Client: The target is tryptophan synthase from Deferribacterales, possibly just one domain: MKGVYIVLSYPDKETFLEVINFISNYDGIDFIEIGYPFNDPVADGPVIMDAINQVYDKVTFEDLKEVLRIINKRKKVYVMTYSNIVYSYGLKQFSDDFGFLLDGLIIADLPNRMHDFFYQKGLSVEIIPFLTPTSRKEDILSINNLKGDFVYYVGTKGTTGVMGDLNFNENKISDIKKLVNKKVVYGFGIKTRDDIYDILKFSDGVVVGTEIVKRQKDFEKFKSFIKNTF

The starting minibinder is: MFEGISEEEFLKYLKEILKDLEDIFIYKIFKPLEDKDAEVADLDDDELMRIYNSMSESRKEVFLEFAKYLAEEEQ

The two are predicted to dock like this:
């Protein structure tokens, strides 16, 4: 399955709506991750961080709701954000307001073992768990006790490239798939159609983030990139 | 200072939370520290507190609640 990550209302609401309408109706994309911006982005690289910094003080949950209502129902849709954003909204209230509009939440700074804390506080939207190249066997097995319809494998770009190279991640994902009851979606450093093809040989899905966000400000370049890559 | 949890317990569980997130927090976890190559396992209490104090007020609140939850879970 193939997905995209986009920053909500970046660069502005009008351009973003053109972008979202296009990908919502594009057959080569199976799911959409919408980044709700936050001014303390600890998990984002410089491109996404720059986009977030341009819009975080202008974006509202009403903007999010508007966008979620227009996405084609055949697409799965996830919101990617940070724990304090959802917590401050109120976990039960967020569930009441957004629960039927989303297929899941991706919460970058919420450890897998803290998911139950959010559910106990009234969240009913399923949280997508993470695994990384350094996840231990016990962490991997714990995924089987968690909600969410996939596990998000964060393939880091290591400083040396060894930890983040395709062979290491392929071997790690192969081991993970032997142990978990969920699809494994790879998300990091994907740039081209060939990257997608290569990763789908060993993962159940891919998500493209940085290269999408780079092009959100120019709808014609965005369309060209999507057609050439998906 | 930390309602419902001692500072010693808070820093213990903060360290565990940060260890869980270390691979995700590539660009930010060590920004307030002098040693940019540090691993979470090797951080002392002063370094952990510096990381916590660099957080936004809303993230501080939620991470305090995480630590309290973990402390209760071990009871």
């Amino acid at each position: 399955m193939k997905g995209v990550y986009i920053v909500l209302s970046y660069p502005d609401k009008e351009t973003f709506l053109e972008v979202i309408n296009f990908i919502s109706n594009y057959d080569g994309i199976d799911f959409i991750e919408i980044g709700y911006p936050f001014n303390d982005p600890v998990a984002d690289g410089p491109v996404i961080m720059d986009a977030i910094n341009q819009v975080y003080d202008k974006v509202t949950f009403e903007d999010l709701k508007e966008v979620l209502r227009i996405i084609n129902k055949r697409k799965k849709v996830y919101v990617m954000t940070y724990s304090n954003i959802v917590y401050s909204y109120g976990l039960k209230q967020f569930s009441d307001d957004f629960g039927f509009l989303l297929d899941g939440l991706i919460i970058a700074d919420l450890p897998n073992r803290m998911h139950d804390f959010f559910y106990q506080k009234g969240l009913s939207v399923e949280i997508i768990p993470f695994l990384t190249p350094t996840s231990r066997k016990e962490d991997i097995l714990s995924i089987n006790n968690l909600k969410g319809d996939f596990v998000y494998y964060v393939g880091t770009k290591g400083t040396t490239g060894v930890m983040g190279d395709l062979n290491f991640n392929e071997n790690k994902i192969s081991d993970i798939k032997k142990l978990v009851n969920k699809k494994v979606v790879y998300g990091f450093g994907i740039k081209t159609r060939d990257d997608i093809y290569d990763i789908l040989k060993f993962s159940d899905g891919v998500v493209v983030g940085t290269e999408i966000v780079k092009r959100q400000k120019d709808f014609e370049k965005f369309k060209s990139f999507i057609k050439n890559t998906f | 200072m930390f309602e419902g949890i001692s500072e010693e317990e808070f820093l213990k569980y903060l360290k565990e939370i940060l260890k869980d997130l270390e691979d995700i927090f590539i660009y930010k976890i060590f920004k307030p520290l002098e040693d940019k190559d540090a691993e979470v396992a090797d951080l002392d209490d002063d370094e952990l507190m510096r990381i916590y104090n660099s957080m936004s007020e809303s993230r501080k609140e939620v991470f305090l609640e995480f630590a309290k939850y973990l402390a209760e879970e071990e009871q």

Consultant: All structures and binding effects here, however plausible, are computed rather than measured.

Client: The first step is E16D with S56N. Binder E16 forms a salt bridge with target R113, and loop residue S56 grazes target F38, D40 and N84. Does binding get worse or better?

Consultant: Most likely neither, by the predictions. D16 trades the salt bridge for a backbone hydrogen bond to R113, and N56 stays peripheral. The starting design remains the parent sequence, the one each step builds on.

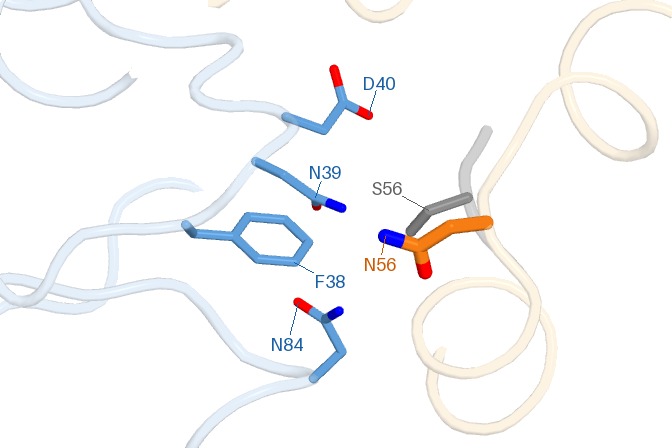
S56N near target F38, N39, D40 and N84, with the old side chain gray, the new orange and target residues blue. Dashes in these pictures mark polar contacts in a single prediction; the text counts only contacts that most of the models share.

Client: Loop residue I24 rests on target A43 and F130, and S58 in helix 4 hydrogen-bonds to target N84. What do I24A and S58Y do to affinity?

Consultant: They reduce predicted affinity sharply. A24 has no lasting contact, while Y58 reaches target S83, N84 and Y87. Lost hydrophobic packing, the bulky ring or both may be responsible.

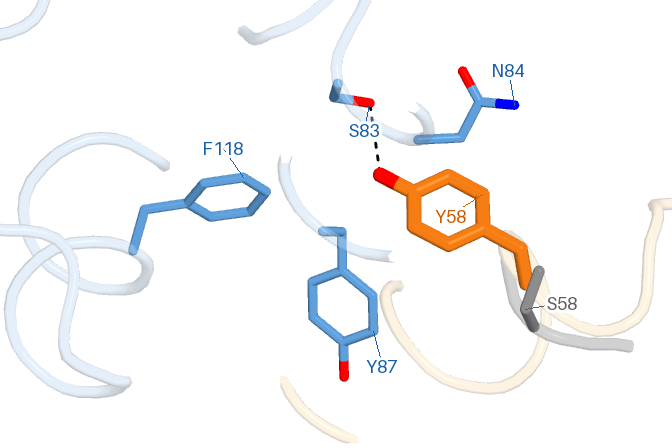
S58Y by target S83, N84, Y87 and F118, with the old binder overlaid on the new pose.

Client: Loop residue I26 touches target T156, and R59 in helix 4 forms salt bridges with target D40 and D109. Hypothetically, would I26T with R59E make the binder worse or better?

Consultant: Neither, as modelled. T26 makes little contact, and E59 sits near the like-charged D40. New contacts from the binder's loop may offset that repulsion.

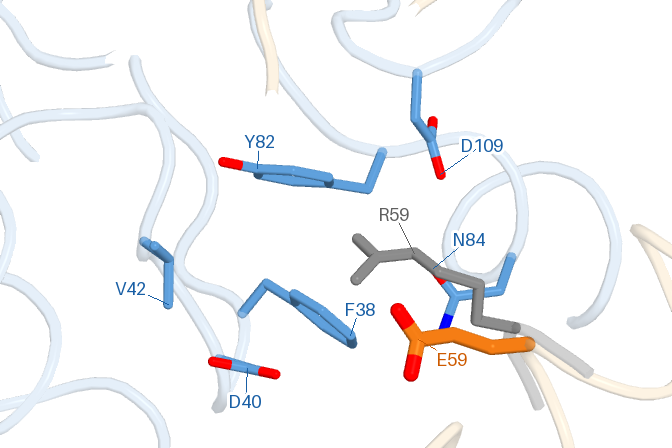
R59E among target F38, D40, V42, N84 and D109.

Client: Loop residue F25 lies against target V42 and D109, and Y27 in helix 2 against target D44 through P46. Claim: the F25Q, Y27F variant and the parent sequence bind about equally. True or false?

Consultant: True, in the predictions. Q25 meets target T156 and F27 finds target Y82 and A108, so one ring may compensate for the other.

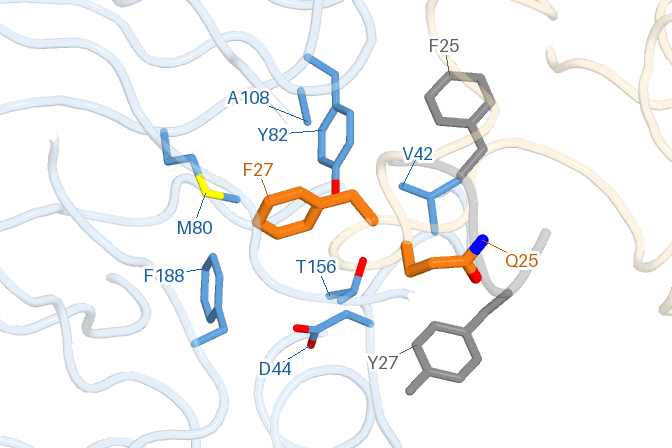
F25Q and Y27F near target Y82, A108 and T156, with the old binder overlaid on the new pose.

Client: In helix 4, R59 pairs with those aspartates and E65 touches target F117. Do R59Y and E65Y do anything to binding?

Consultant: Yes, they greatly weaken predicted binding. Y59 hydrogen-bonds to target D109 without salt bridges, and Y65 loses hold of the target. Since E59 was tolerated, lost charge alone seems insufficient; the two rings may fit poorly.

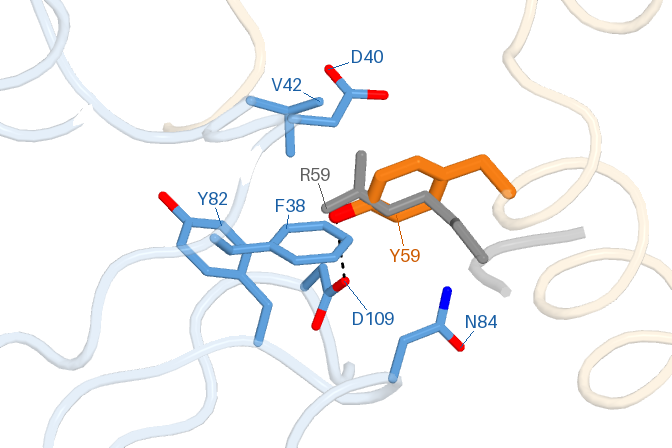
R59Y beside target F38, D40, V42 and D109.

Client: Next come E16M, at the helix 1 salt bridge to target R113, and I24M, at the contact with target A43 and F130. Worse or better?

Consultant: Better, the models suggest, and this becomes the parent sequence. M16 lies along R113, and M24 reaches target F130 and V154. Flexible methionine may suit that hydrophobic surface, though neither substitution can be credited alone.

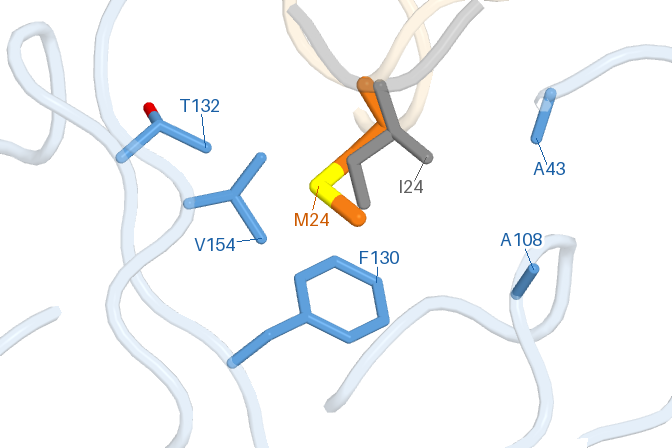
I24M near target A43, F130 and V154.

Client: Binder I26 now only brushes target V42, while F66 in helix 4 covers target L110, M114, F117 and F118. What do I26V and F66M do to affinity?

Consultant: They raise computed affinity, and both carry forward. V26 nestles against target V42, A108 and D109, while M66 keeps only M114 and F117. The smaller side chains may let the binder seat more closely.

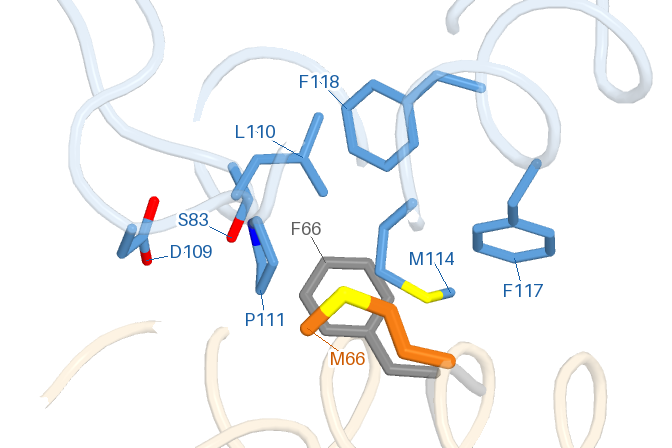
F66M by target L110, M114, F117 and F118.

Client: In helix 4, E65 touches target F117 and L70 touches target M114. Would E65I with L70I make binding worse or better?

Consultant: Worse, as predicted. I65 adds target Y87 and I70 adds target R113, but binder F25, E61 and V62 lose contacts. Beta-branched isoleucines may suit this helix poorly.

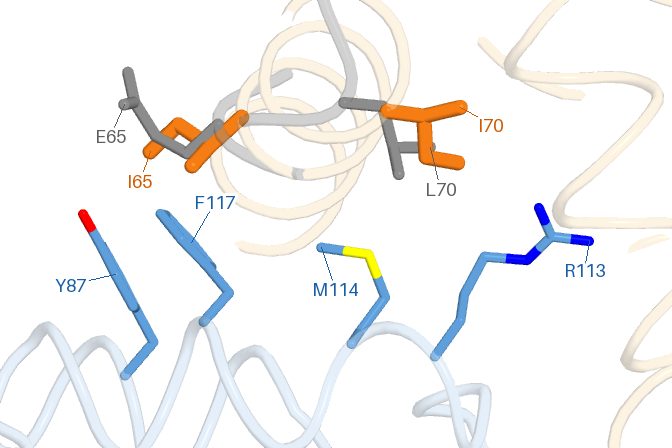
E65I and L70I opposite target Y87, R113, M114 and F117.

Client: L21 in helix 1 rests on target D109 and P111, and M66 on target M114 and F117. Claim: the L21V, M66F variant binds about as well as the parent sequence.

Consultant: False; its predicted binding is worse. V21 keeps the same partners and F66 touches more, but binder D23 loses its hydrogen bond to target T134. The restored ring or shorter valine may shift the fit.

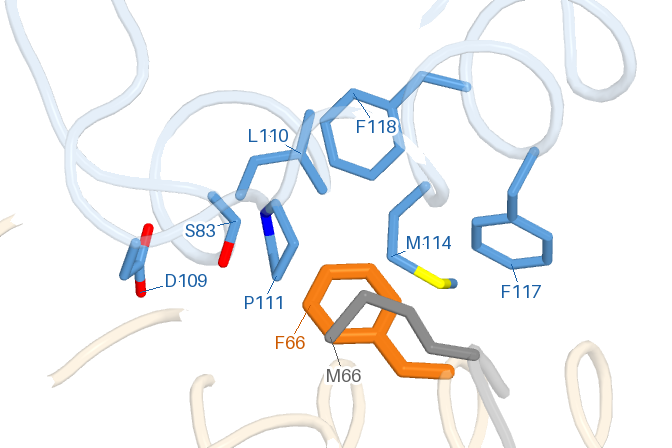
M66F near target S83, L110, M114, F117 and F118.

Client: K28 in helix 2 has a backbone hydrogen bond with target V42, and R59 bridges target D40 and D109. Do K28D and R59Q do anything to binding?

Consultant: Not really; the pair is predicted to be neutral. D28 disengages, and Q59 lies against target F38 and N84. The salt bridges again look dispensable.

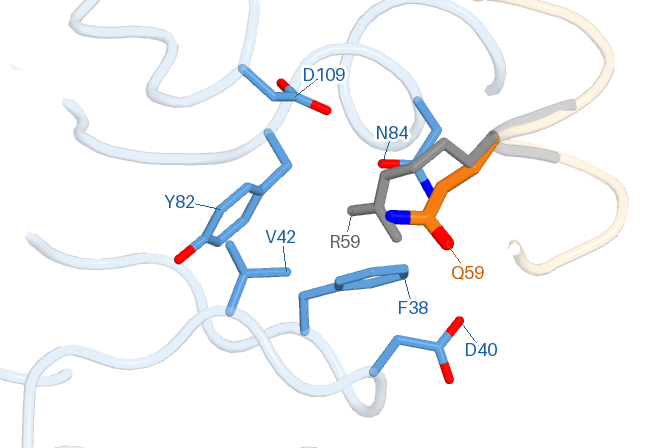
R59Q among target F38, D40, N84 and D109.

Client: L21 sits on target D109 and P111, and S58 hydrogen-bonds to target N84. Does binding get worse or better with L21K and S58N?

Consultant: Much worse, by prediction. N58 keeps its hydrogen bond and K21 gains one to the backbone of target A108, but binder F25 leaves target A43, M80 and F130. Partly burying a lysine may disturb the neighboring loop.

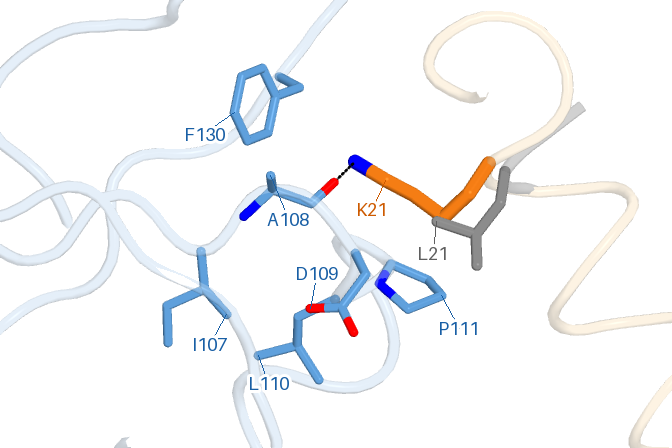
L21K by target A108, D109, L110 and P111.

Client: M24 contacts target F130, and I29 in helix 2 contacts target V42. What do M24L and I29L do to affinity?

Consultant: They leave computed affinity about the same. Both leucines keep those partners, and L24 adds target T132. Similar hydrophobic side chains appear interchangeable here.

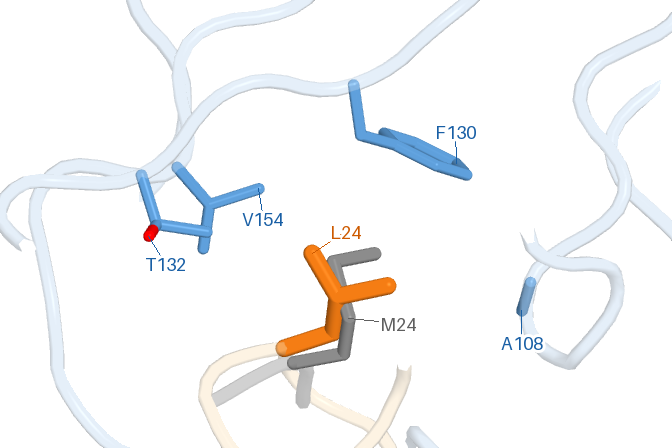
M24L beside target F130 and T132.

Client: Binder F25 now sits among target A43, M80, A108, F130, V154 and F188, and E65 touches target F117. Would F25K with E65L be worse or better?

Consultant: Worse for modelled binding. L65 adds target Y87, but K25 makes no stable contact. Vacating that hydrophobic pocket is the likely cost. F25 was not seated there in the starting design, which may explain why Q25 was tolerated.

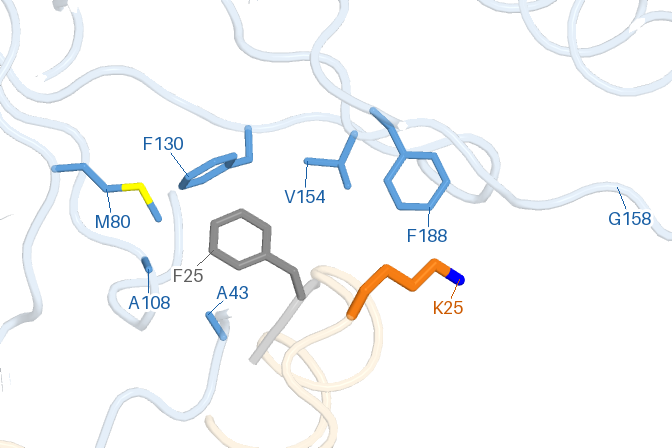
F25K at the pocket of target A43, M80, A108, F130, V154 and F188.

Client: I17 in helix 1 touches target P111, and E61 in helix 4 touches target Y87. Claim: the I17F, E61Y variant and the parent sequence bind about equally.

Consultant: True, as computed. F17 adds target M114 and Y61 stays on Y87, but binder F25 loses target M80 and F130, perhaps cancelling any gain.

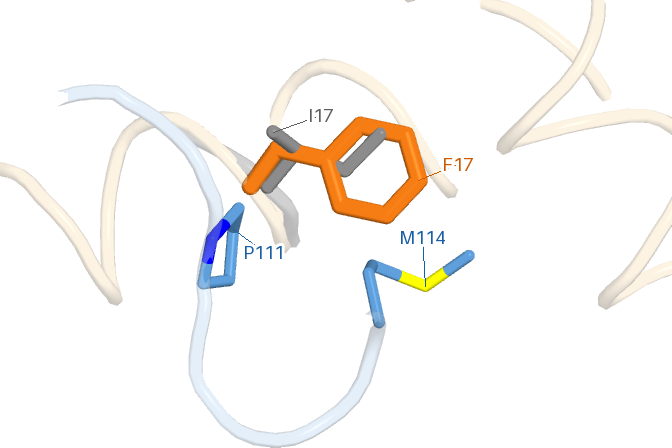
I17F near target P111 and M114.

Client: With I17 on target P111 and S58 bonded to target N84, do I17L and S58T do anything to binding?

Consultant: Not really, according to the predictions. L17 adds target M114, and T58 keeps the hydrogen bond, so either small hydroxyl side chain seems to serve.

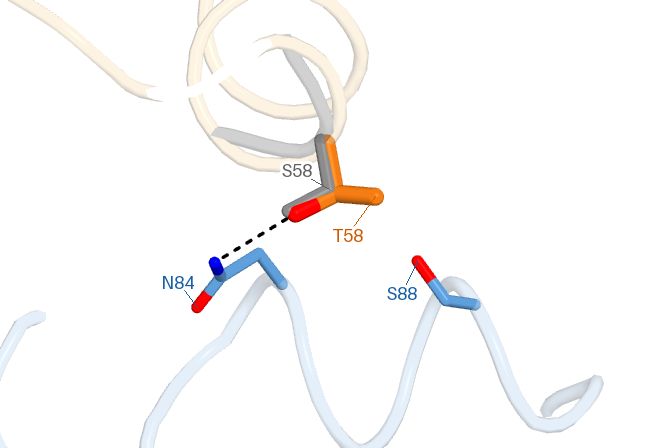
S58T beside target N84 and S88.

Client: Which design comes out best?

Consultant: The one carrying E16M, I24M, I26V and F66M, with a confidently modelled interface and better predicted binding than the start: MFEGISEEEFLKYLKMILKDLEDMFVYKIFKPLEDKDAEVADLDDDELMRIYNSMSESRKEVFLEMAKYLAEEEQ

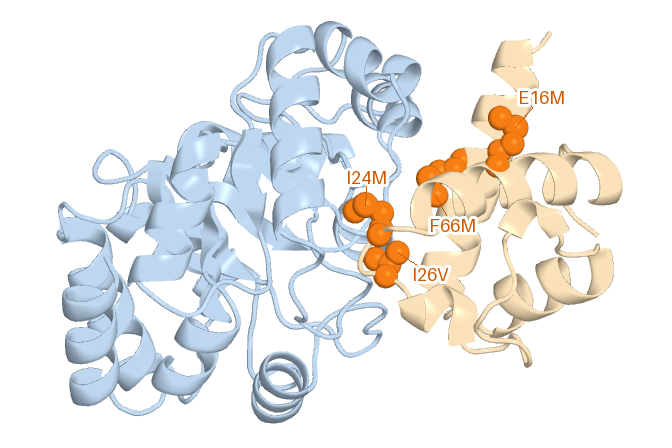
The final complex, with the target pale blue, the binder pale orange and the changed side chains as orange spheres.

Client: What does this target want from a binder?

Consultant: The predictions favor a hydrophobic binder loop: methionine or leucine at 24 against target F130, phenylalanine at 25 in the pocket around target M80, V154 and F188, and valine at 26 by target V42 and A108. They also favor L21 on target P111, serine or threonine at 58 for target N84, and M66 against target M114 and F117. The salt bridges from binder positions 16 and 59 appear optional.

They disfavor lysine at 21 or 25, alanine at 24, tyrosine at 58 or 59, and hydrophobic replacements for E65, although substitutions came in pairs, so individual blame is uncertain. Extra contacts alone do not reliably improve predicted binding, especially when they disturb those already in place.